Nanobody variants against a putative URI domain endonuclease

The target is a putative endonuclease containing a URI domain.

Target sequence, possibly one domain of the protein: MYTVYAIKSTVANRIYVGFTSDLKRRMREHNSGKTKSTKGFMPWKLIFTEEVEPRVLARIREKYWKSGIGKKKLKSLISDL

Starting nanobody, numbered sequentially along the chain: QVQLQESGGGLVQPGGSLRLSCAASGLISSIIYMSWYRQAPGKERELVATTYARGDITQYADSVKGRFTISRDNAKNTVSLQMNSLKPEDTAVYYCNLLRNYGTDIDEYWGQGTQVTVSS

Structure prediction before any mutation:
């Protein structure tokens, strides 16, 4: 099973979207500087998940949440607004 | 640290309704969402519905759309699942789930489950 997820930077107005088969491991990678695209804006907080099968569909859902429309919806989940 | 207590399960005839409730207690902060899962005998546990602590995003399994409604009461840290038009295939143990941020980690909590049986 795959998890499509979104994370919000605690230091900048940035949302990152990805998918993973191991959400806890992936969150630790983002928050330990092991991911080039996210290390510059650590720490990150999880704001959204969506469980998806199979992997092909998970990639389609990831693309949706990365889109402008998807990110607009994700911004409604940010508690410090 | 966080405890979840489900209630509202029981035996109901096909076409009937039940309302499940889940109360969260303990150190409750930085909640991302609360969810209902279910597990029928011999099957894997499946997501039924999710509601986010903020925003208006809810998620439903296709099999329950239009019949089940998830809602939350932020003042009581309670999530409910209104289950209408119940079918025998809805028979399962229903589990409450909570996901939160804790520092740079995520924490997940599960209730002990409540049985729902739909039978004539």
């Amino acid at each position: 099973m795959y998890t499509v997820y979104a994370i919000k930077s605690t230091v900048a107005n940035r949302i990152y979207v990805g998918f993973t088969s191991d959400l806890k491991r992936r969150m630790r990678e983002h928050n330990s500087g092991k991911t080039k695209s996210t290390k510059g804006f650590m720490p990150w907080k999880l704001i959204f998940t969506e469980e998806v099968e199979p992997r092909v569909l998970a990639r389609i859902r990831e693309k949706y949440w990365k889109s402008g429309i998807g990110k607009k919806k994700l911004k409604s989940l940010i508690s410090d607004l | 640290q966080v405890q979840l207590q489900e209630s509202g399960g029981g035996l109901v005839q096909p076409g009937g309704s039940l309302r499940l409730s889940c109360a969260a207690s303990g150190l409750i902060s930085s909640i991302i969402y609360m969810s209902w899962y279910r597990q029928a005998p011999g099957k894997e546990r499946e997501l039924v519905a999710t509601t986010y602590a903020r925003g208006d995003i809810t998620q439903y399994a296709d099999s329950v759309k239009g019949r089940f409604t998830i809602s939350r009461d932020n003042a009581k840290n309670t999530v409910s699942l209104q289950m209408n038009s119940l079918k025998p295939e809805d028979t399962a143990v229903y589990y409450c789930n909570l996901l939160r941020n804790y520092g740079t980690d995520i924490d997940e909590y599960w209730g002990q489950g409540t049985q729902v049986t739909v039978s004539s």

All structures and outcomes here are computed, and nothing has been measured.

1. The changes p.Tyr52Phe in CDR2 and p.Leu99Phe in CDR3 together are predicted to be severely damaging. Binder Tyr52 rests against target Phe48 and Leu77 and hydrogen bonds to the Thr49 backbone, while binder Leu99 only grazes target Leu46 and Thr49. The variant has no reliable pose, which could reflect the missing hydroxyl at 52 or the added bulk at 99. The starting design remains the current lead.

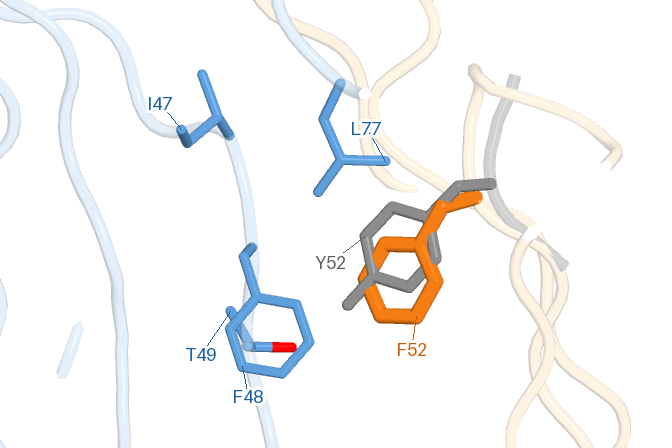
The change p.Tyr52Phe, overlaid on the earlier pose by target Phe48, Thr49 and Leu77, with the old side chain gray, the new one orange and target residues blue. Dashes in these pictures mark polar contacts in a single prediction; only those that persist from model to model count as bonds in the text.

2. Pairing p.Tyr33Phe in CDR1 with p.Asp56Glu in CDR2 gives a large predicted loss. Binder Tyr33 lies against target Thr49 and hydrogen bonds to it, whereas binder Asp56 merely brushes target Ser76. No dependable complex emerges. Since phenylalanine has no hydroxyl to offer Thr49, position 33 is the likelier cause, though it is not tested alone.

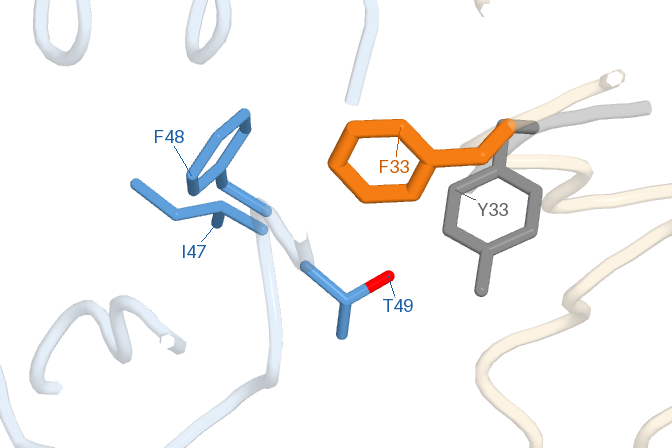
The change p.Tyr33Phe beside target Ile47, Phe48 and Thr49.

3. With p.Ile57Arg in CDR2 and p.Gly103Ala in CDR3, the nanobody is predicted to bind far worse. Binder Ile57 touches target Leu77, and the backbone of binder Gly103 hydrogen bonds to target Lys45. The variant cannot be placed with confidence. Arginine may suit the nonpolar leucine poorly, or alanine may restrict a loop shape that glycine allows.

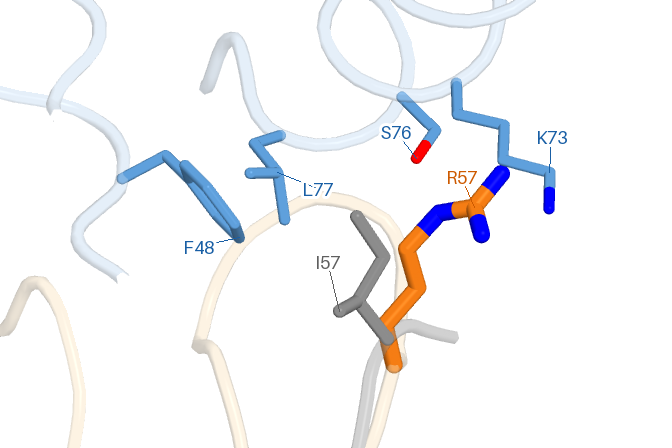
The change p.Ile57Arg, overlaid on the earlier pose near target Phe48, Lys73, Ser76 and Leu77.

4. The CDR3 changes p.Gly103Pro and p.Ile106Val are predicted to destabilize the complex greatly. Binder Ile106 nestles among Leu23, Lys24 and Met27 of a target helix and Leu46 of a strand. Valine might fill this site less well, while proline stiffens the loop and lacks a backbone NH, possibly upsetting the bond from binder position 103 to target Lys45. No reliable pose is available to check either idea.

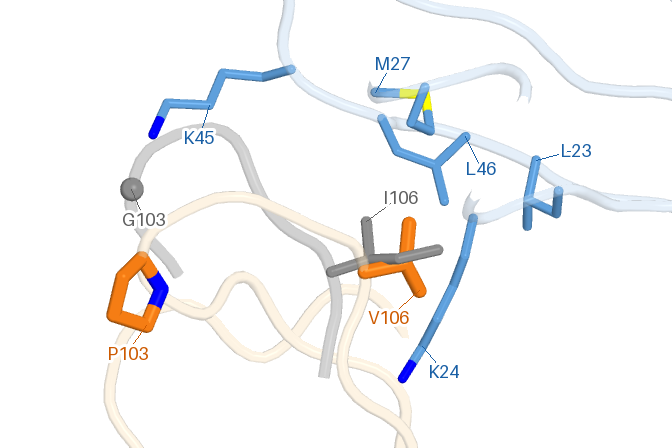
The changes p.Ile106Val and p.Gly103Pro, overlaid on the earlier pose by target Leu23, Lys24, Met27, Lys45 and Leu46.

5. On its own, p.Ile106Tyr is far inferior by the score. It puts a larger, aromatic side chain where the binder's isoleucine meets target Leu23, Lys24, Met27 and Leu46. The prediction settles on no clear binding mode, so the contacts do not show why the change fails in this sequence.

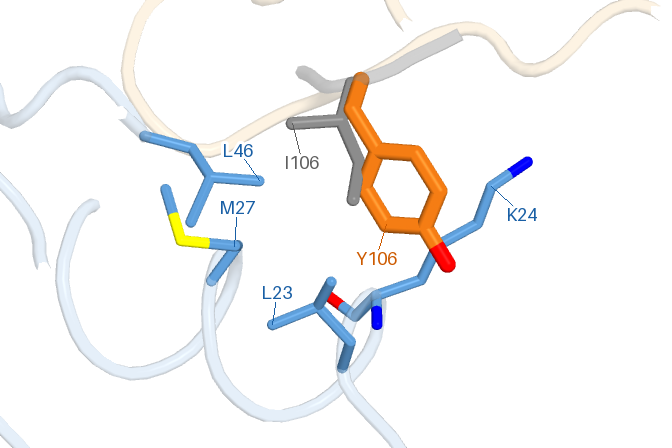
The change p.Ile106Tyr, overlaid on the earlier pose among target Leu23, Lys24, Met27 and Leu46.

6. A single CDR3 change, p.Asn101Ser, brings a steep predicted loss. Binder Asn101 leans on target Lys45 and hydrogen bonds to the backbone of Leu46, and with serine the pose becomes uncertain. Serine is also polar but is shorter, so it may not reach the target strand. The starting design is still the current lead.

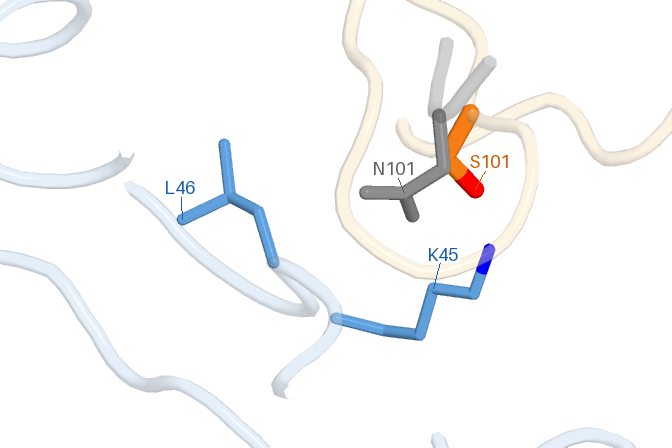
The change p.Asn101Ser, overlaid on the earlier pose next to target Lys45 and Leu46.

7. Combining p.Ser30Asn in CDR1 with p.Ile106Tyr is predicted to be advantageous, and both changes enter the current lead. Binder Tyr106 keeps the packing against target Leu23, Lys24, Met27 and Leu46, and its backbone gains a hydrogen bond to Lys24. Binder Asp105 now forms a salt bridge with that lysine and binder Ile57 reaches target Lys73, while framework Tyr37 loses its hydrogen bond and packing with target Glu51.

The comparison with trial 5 shows that Asn30 matters in this pairing, yet neither serine nor asparagine there touches the target steadily. An indirect effect on loop shape is possible, but the contacts do not explain it.

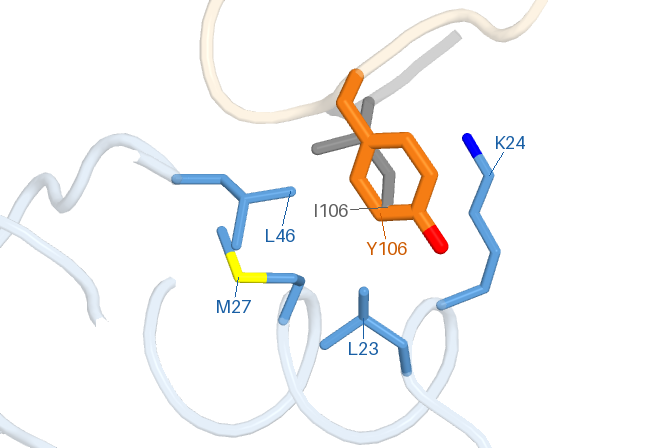
The change p.Ile106Tyr among target Leu23, Lys24, Met27 and Leu46.

8. Next come p.Gln59Leu in CDR2 and p.Tyr106Glu, jointly predicted to be very damaging. Binder Gln59 hydrogen bonds to the backbone of target Thr49, which a leucine side chain cannot do. Glutamate at binder position 106 trades a ring for a charge beside target Leu23, Met27 and Leu46. Either could explain the lack of a convincing pose.

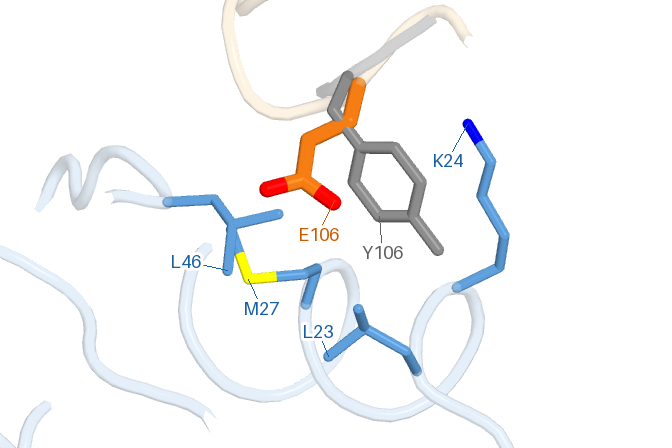
The change p.Tyr106Glu, overlaid on the earlier pose by target Leu23, Lys24, Met27 and Leu46.

9. The CDR1 change p.Ile32Glu is predicted to destabilize the complex severely. Binder Ile32 sits on Leu46 and Ile47 of the target strand, and the glutamate variant finds no reliable placement. A carboxylate is costly to strip of water, and these nonpolar neighbors probably offer little in return.

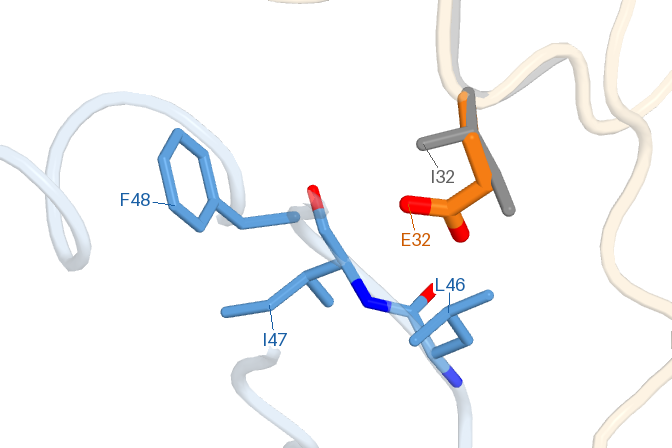
The change p.Ile32Glu, overlaid on the earlier pose near target Leu46, Ile47 and Phe48.

10. A variant carrying p.Ile57Leu and p.Tyr106Thr is predicted to bind much worse. In the current lead, binder Ile57 contacts target Trp65, Lys73 and Leu77, and leucine keeps its size and nonpolar character. Threonine is a sharper departure and may leave the site around target Met27 and Leu46 underfilled. The pose is too uncertain to confirm this.

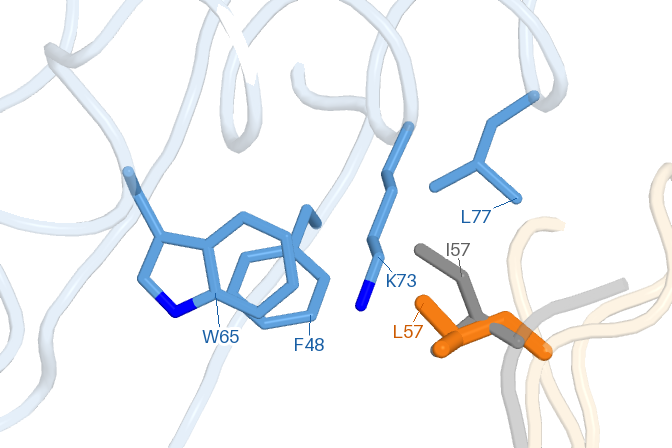
The change p.Ile57Leu beside target Phe48, Trp65, Lys73 and Leu77.

11. Reversing a CDR3 charge with p.Asp105Arg produces a large predicted loss. Binder Asp105 forms the salt bridge with target Lys24, so arginine replaces a likely attraction with a likely repulsion. No trustworthy complex is modelled, which fits a preference for an acid opposite this lysine.

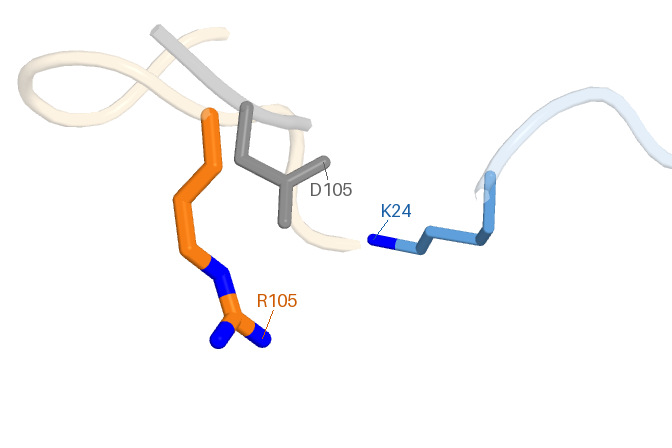
The change p.Asp105Arg, overlaid on the earlier pose by target Lys24.

12. Introducing p.Ile32Phe and p.Leu99Tyr together is far inferior by the score. Binder Ile32 fits against target Leu46 and Ile47, and binder Leu99 lies just within reach of Leu46. Two aromatic rings may crowd this part of the strand, although without a dependable pose neither can be singled out.

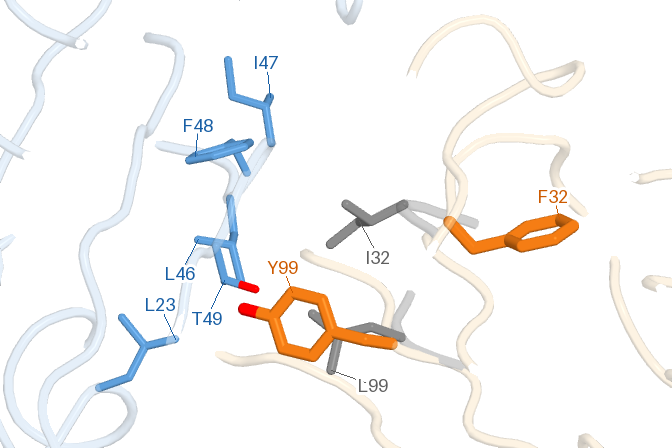
The changes p.Leu99Tyr and p.Ile32Phe, overlaid on the earlier pose near target Leu23, Leu46, Ile47, Phe48 and Thr49.

13. The single change p.Tyr52Asp is predicted to be highly damaging. It removes the binder ring that lies against target Phe48 and Leu77, along with the hydroxyl available to the Thr49 backbone. The variant has no well-defined pose. A short, charged aspartate probably can neither cover the nonpolar surface nor span the distance to the strand.

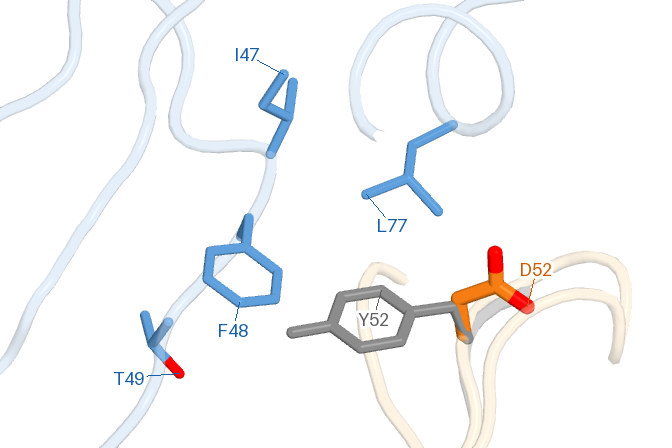
The change p.Tyr52Asp, overlaid on the earlier pose by target Ile47, Phe48, Thr49 and Leu77.

14. For p.Ile32Pro with p.Gln59Asn, the result is a heavy predicted loss. Proline could distort CDR1 where the binder's isoleucine meets target Leu46 and Ile47. Asparagine keeps the amide of binder Gln59 but is a carbon shorter, and may fall short of the target Thr49 backbone. The complex is not modelled clearly enough to tell.

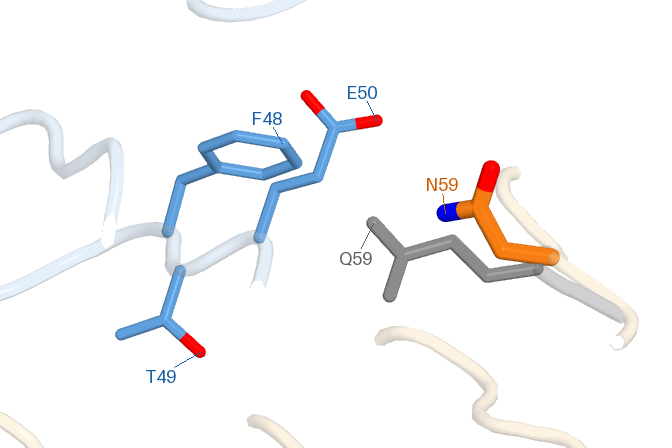
The change p.Gln59Asn, overlaid on the earlier pose near target Phe48, Thr49 and Glu50.

15. When p.Ile32Phe accompanies p.Gln59Asn, the nanobody is predicted to bind far worse than the current lead. The same binder contacts are at stake, Ile32 with target Leu46 and Ile47 and Gln59 with the Thr49 backbone, and no reliable pose results. Both changes have appeared in other losing pairs, but neither has been isolated.

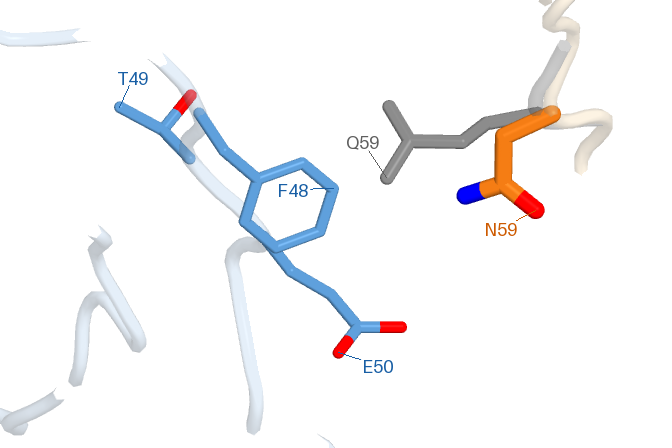
The change p.Gln59Asn, overlaid on the earlier pose beside target Phe48, Thr49 and Glu50.

16. Together, p.Ile57Thr and the CDR3 change p.Thr104Arg are predicted to destabilize the complex markedly. Threonine offers less nonpolar surface than binder Ile57 to target Trp65, Lys73 and Leu77. Binder Thr104 rests on target Asn31 and hydrogen bonds to it through its own backbone, a close approach that arginine might disturb. The variant's placement is unresolved.

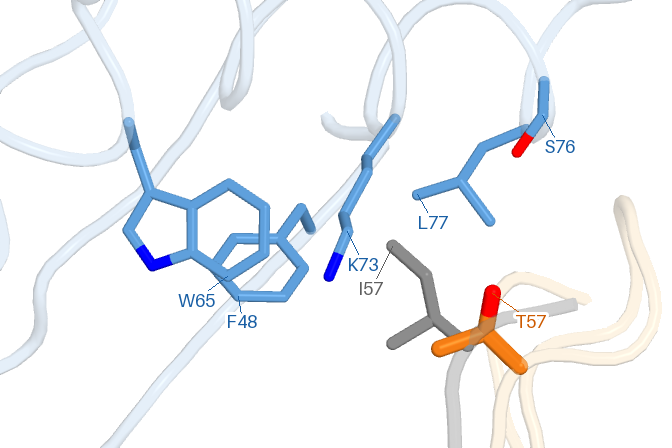
The change p.Ile57Thr, overlaid on the earlier pose among target Phe48, Trp65, Lys73, Ser76 and Leu77.

17. The neighboring CDR2 changes p.Ile57Leu and p.Thr58Glu yield a predicted gain, and both join the current lead. Binder Leu57 keeps target Trp65 and Leu77 as partners and exchanges Lys73 for Phe48, so its different branching may suit this hydrophobic cluster. Binder position 58 has no steady target contact before or after, though glutamate may still contribute. Since leucine is accepted here, the loss in trial 10 more likely came from p.Tyr106Thr.

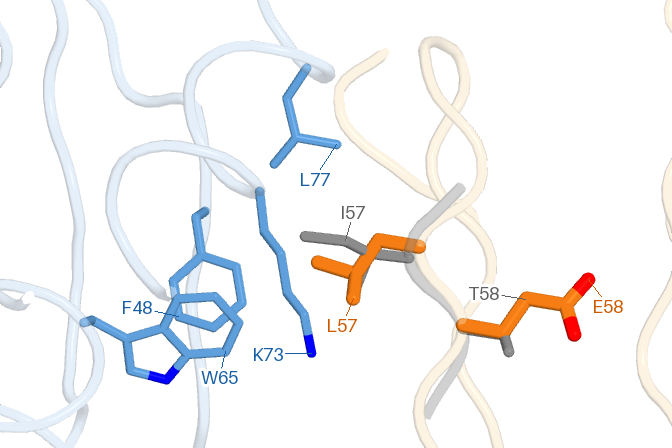
The changes p.Ile57Leu and p.Thr58Glu, with target Phe48, Trp65, Lys73 and Leu77.

18. Made alone, p.Tyr33Lys is superior by the score, and the variant becomes the current lead. Binder Tyr33 rests on target Thr49 and hydrogen bonds to it. Lys33 gives up the packing but bonds to both the side chain and the backbone of that threonine. Together with the phenylalanine variant in trial 2, this suggests that hydrogen bonding matters more here than an aromatic ring.

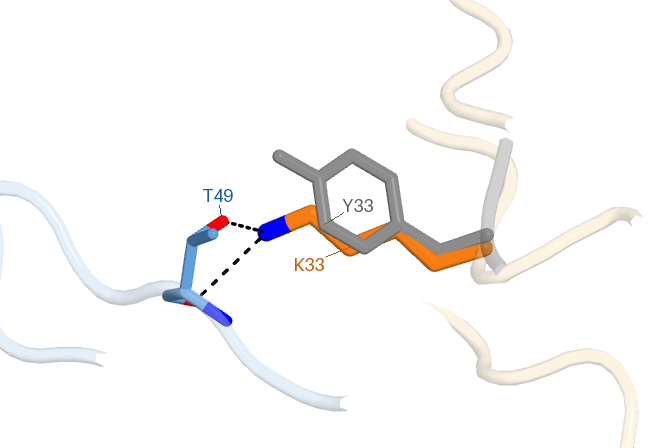
The change p.Tyr33Lys next to target Thr49.

19. Applying p.Ile32Val and p.Tyr52Asp leads to a large predicted loss. Binder Val32 keeps target Leu46 but loses Ile47. Binder Asp52 gives up target Phe48 and the hydrogen bond to the Thr49 backbone, and only skims Leu77. The pose shifts, and binder Arg54 also loses contact with target Leu77. Trial 13 suggests that aspartate alone could account for the loss, so the cost of valine is unknown. Neither change is kept.

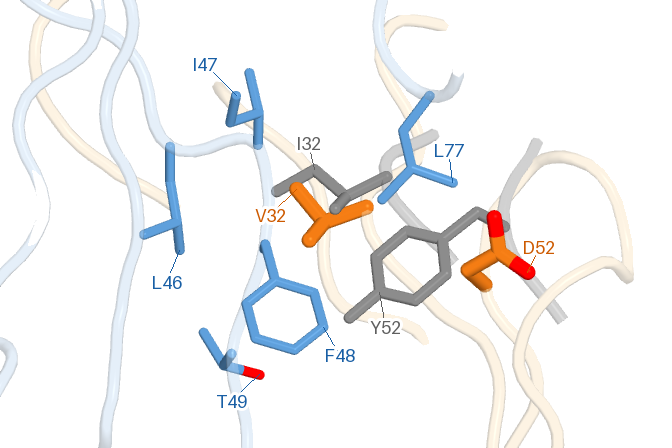
The changes p.Ile32Val and p.Tyr52Asp by target Leu46, Ile47, Phe48, Thr49 and Leu77.

The best design is the one from trial 18, carrying p.Ser30Asn, p.Tyr33Lys, p.Ile57Leu, p.Thr58Glu and p.Ile106Tyr. It is predicted to bind far better than the starting nanobody, and its interface is modelled with confidence.

Final sequence: QVQLQESGGGLVQPGGSLRLSCAASGLISNIIKMSWYRQAPGKERELVATTYARGDLEQYADSVKGRFTISRDNAKNTVSLQMNSLKPEDTAVYYCNLLRNYGTDYDEYWGQGTQVTVSS

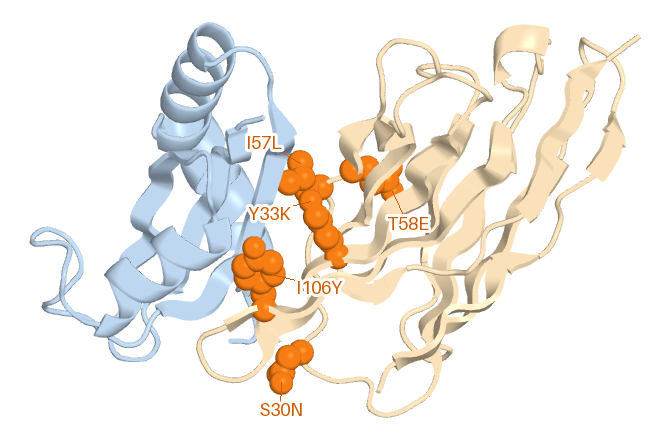
The whole final complex, with the target pale blue, the binder pale orange and the side chains that differ from the start as orange spheres.

The predictions favor a binder that meets the target strand from Leu46 to Glu50 with both nonpolar packing and hydrogen bonds. Binder Ile32 covers target Leu46 and Ile47. Long polar side chains supply the bonds: in the final model, binder Asn101 reaches the target Leu46 backbone, Lys33 reaches Thr49, and Gln59 reaches Glu50.

On one side, target Phe48, Trp65 and Leu77 favor hydrophobic partners, namely leucine at binder position 57 and tyrosine at 52, which also bonds to the Thr49 backbone. Binder Arg54 adds packing against target Leu77 and Asp80. On the other side, target Leu23, Lys24, Met27 and Leu46 take a large, mostly nonpolar residue at binder position 106, where tyrosine succeeds only in designs that also carry Asn30. Binder Asp105 pairs with target Lys24, and binder Thr104 rests on target Asn31.

The clearest things to avoid are an acid at binder position 32 or 52, a positive charge at 105, and shortening Asn101 to serine. The predictions also disfavor small or charged residues at 106, aromatic rings at 99, and replacing Gly103 or Gln59, though that evidence comes only from paired changes.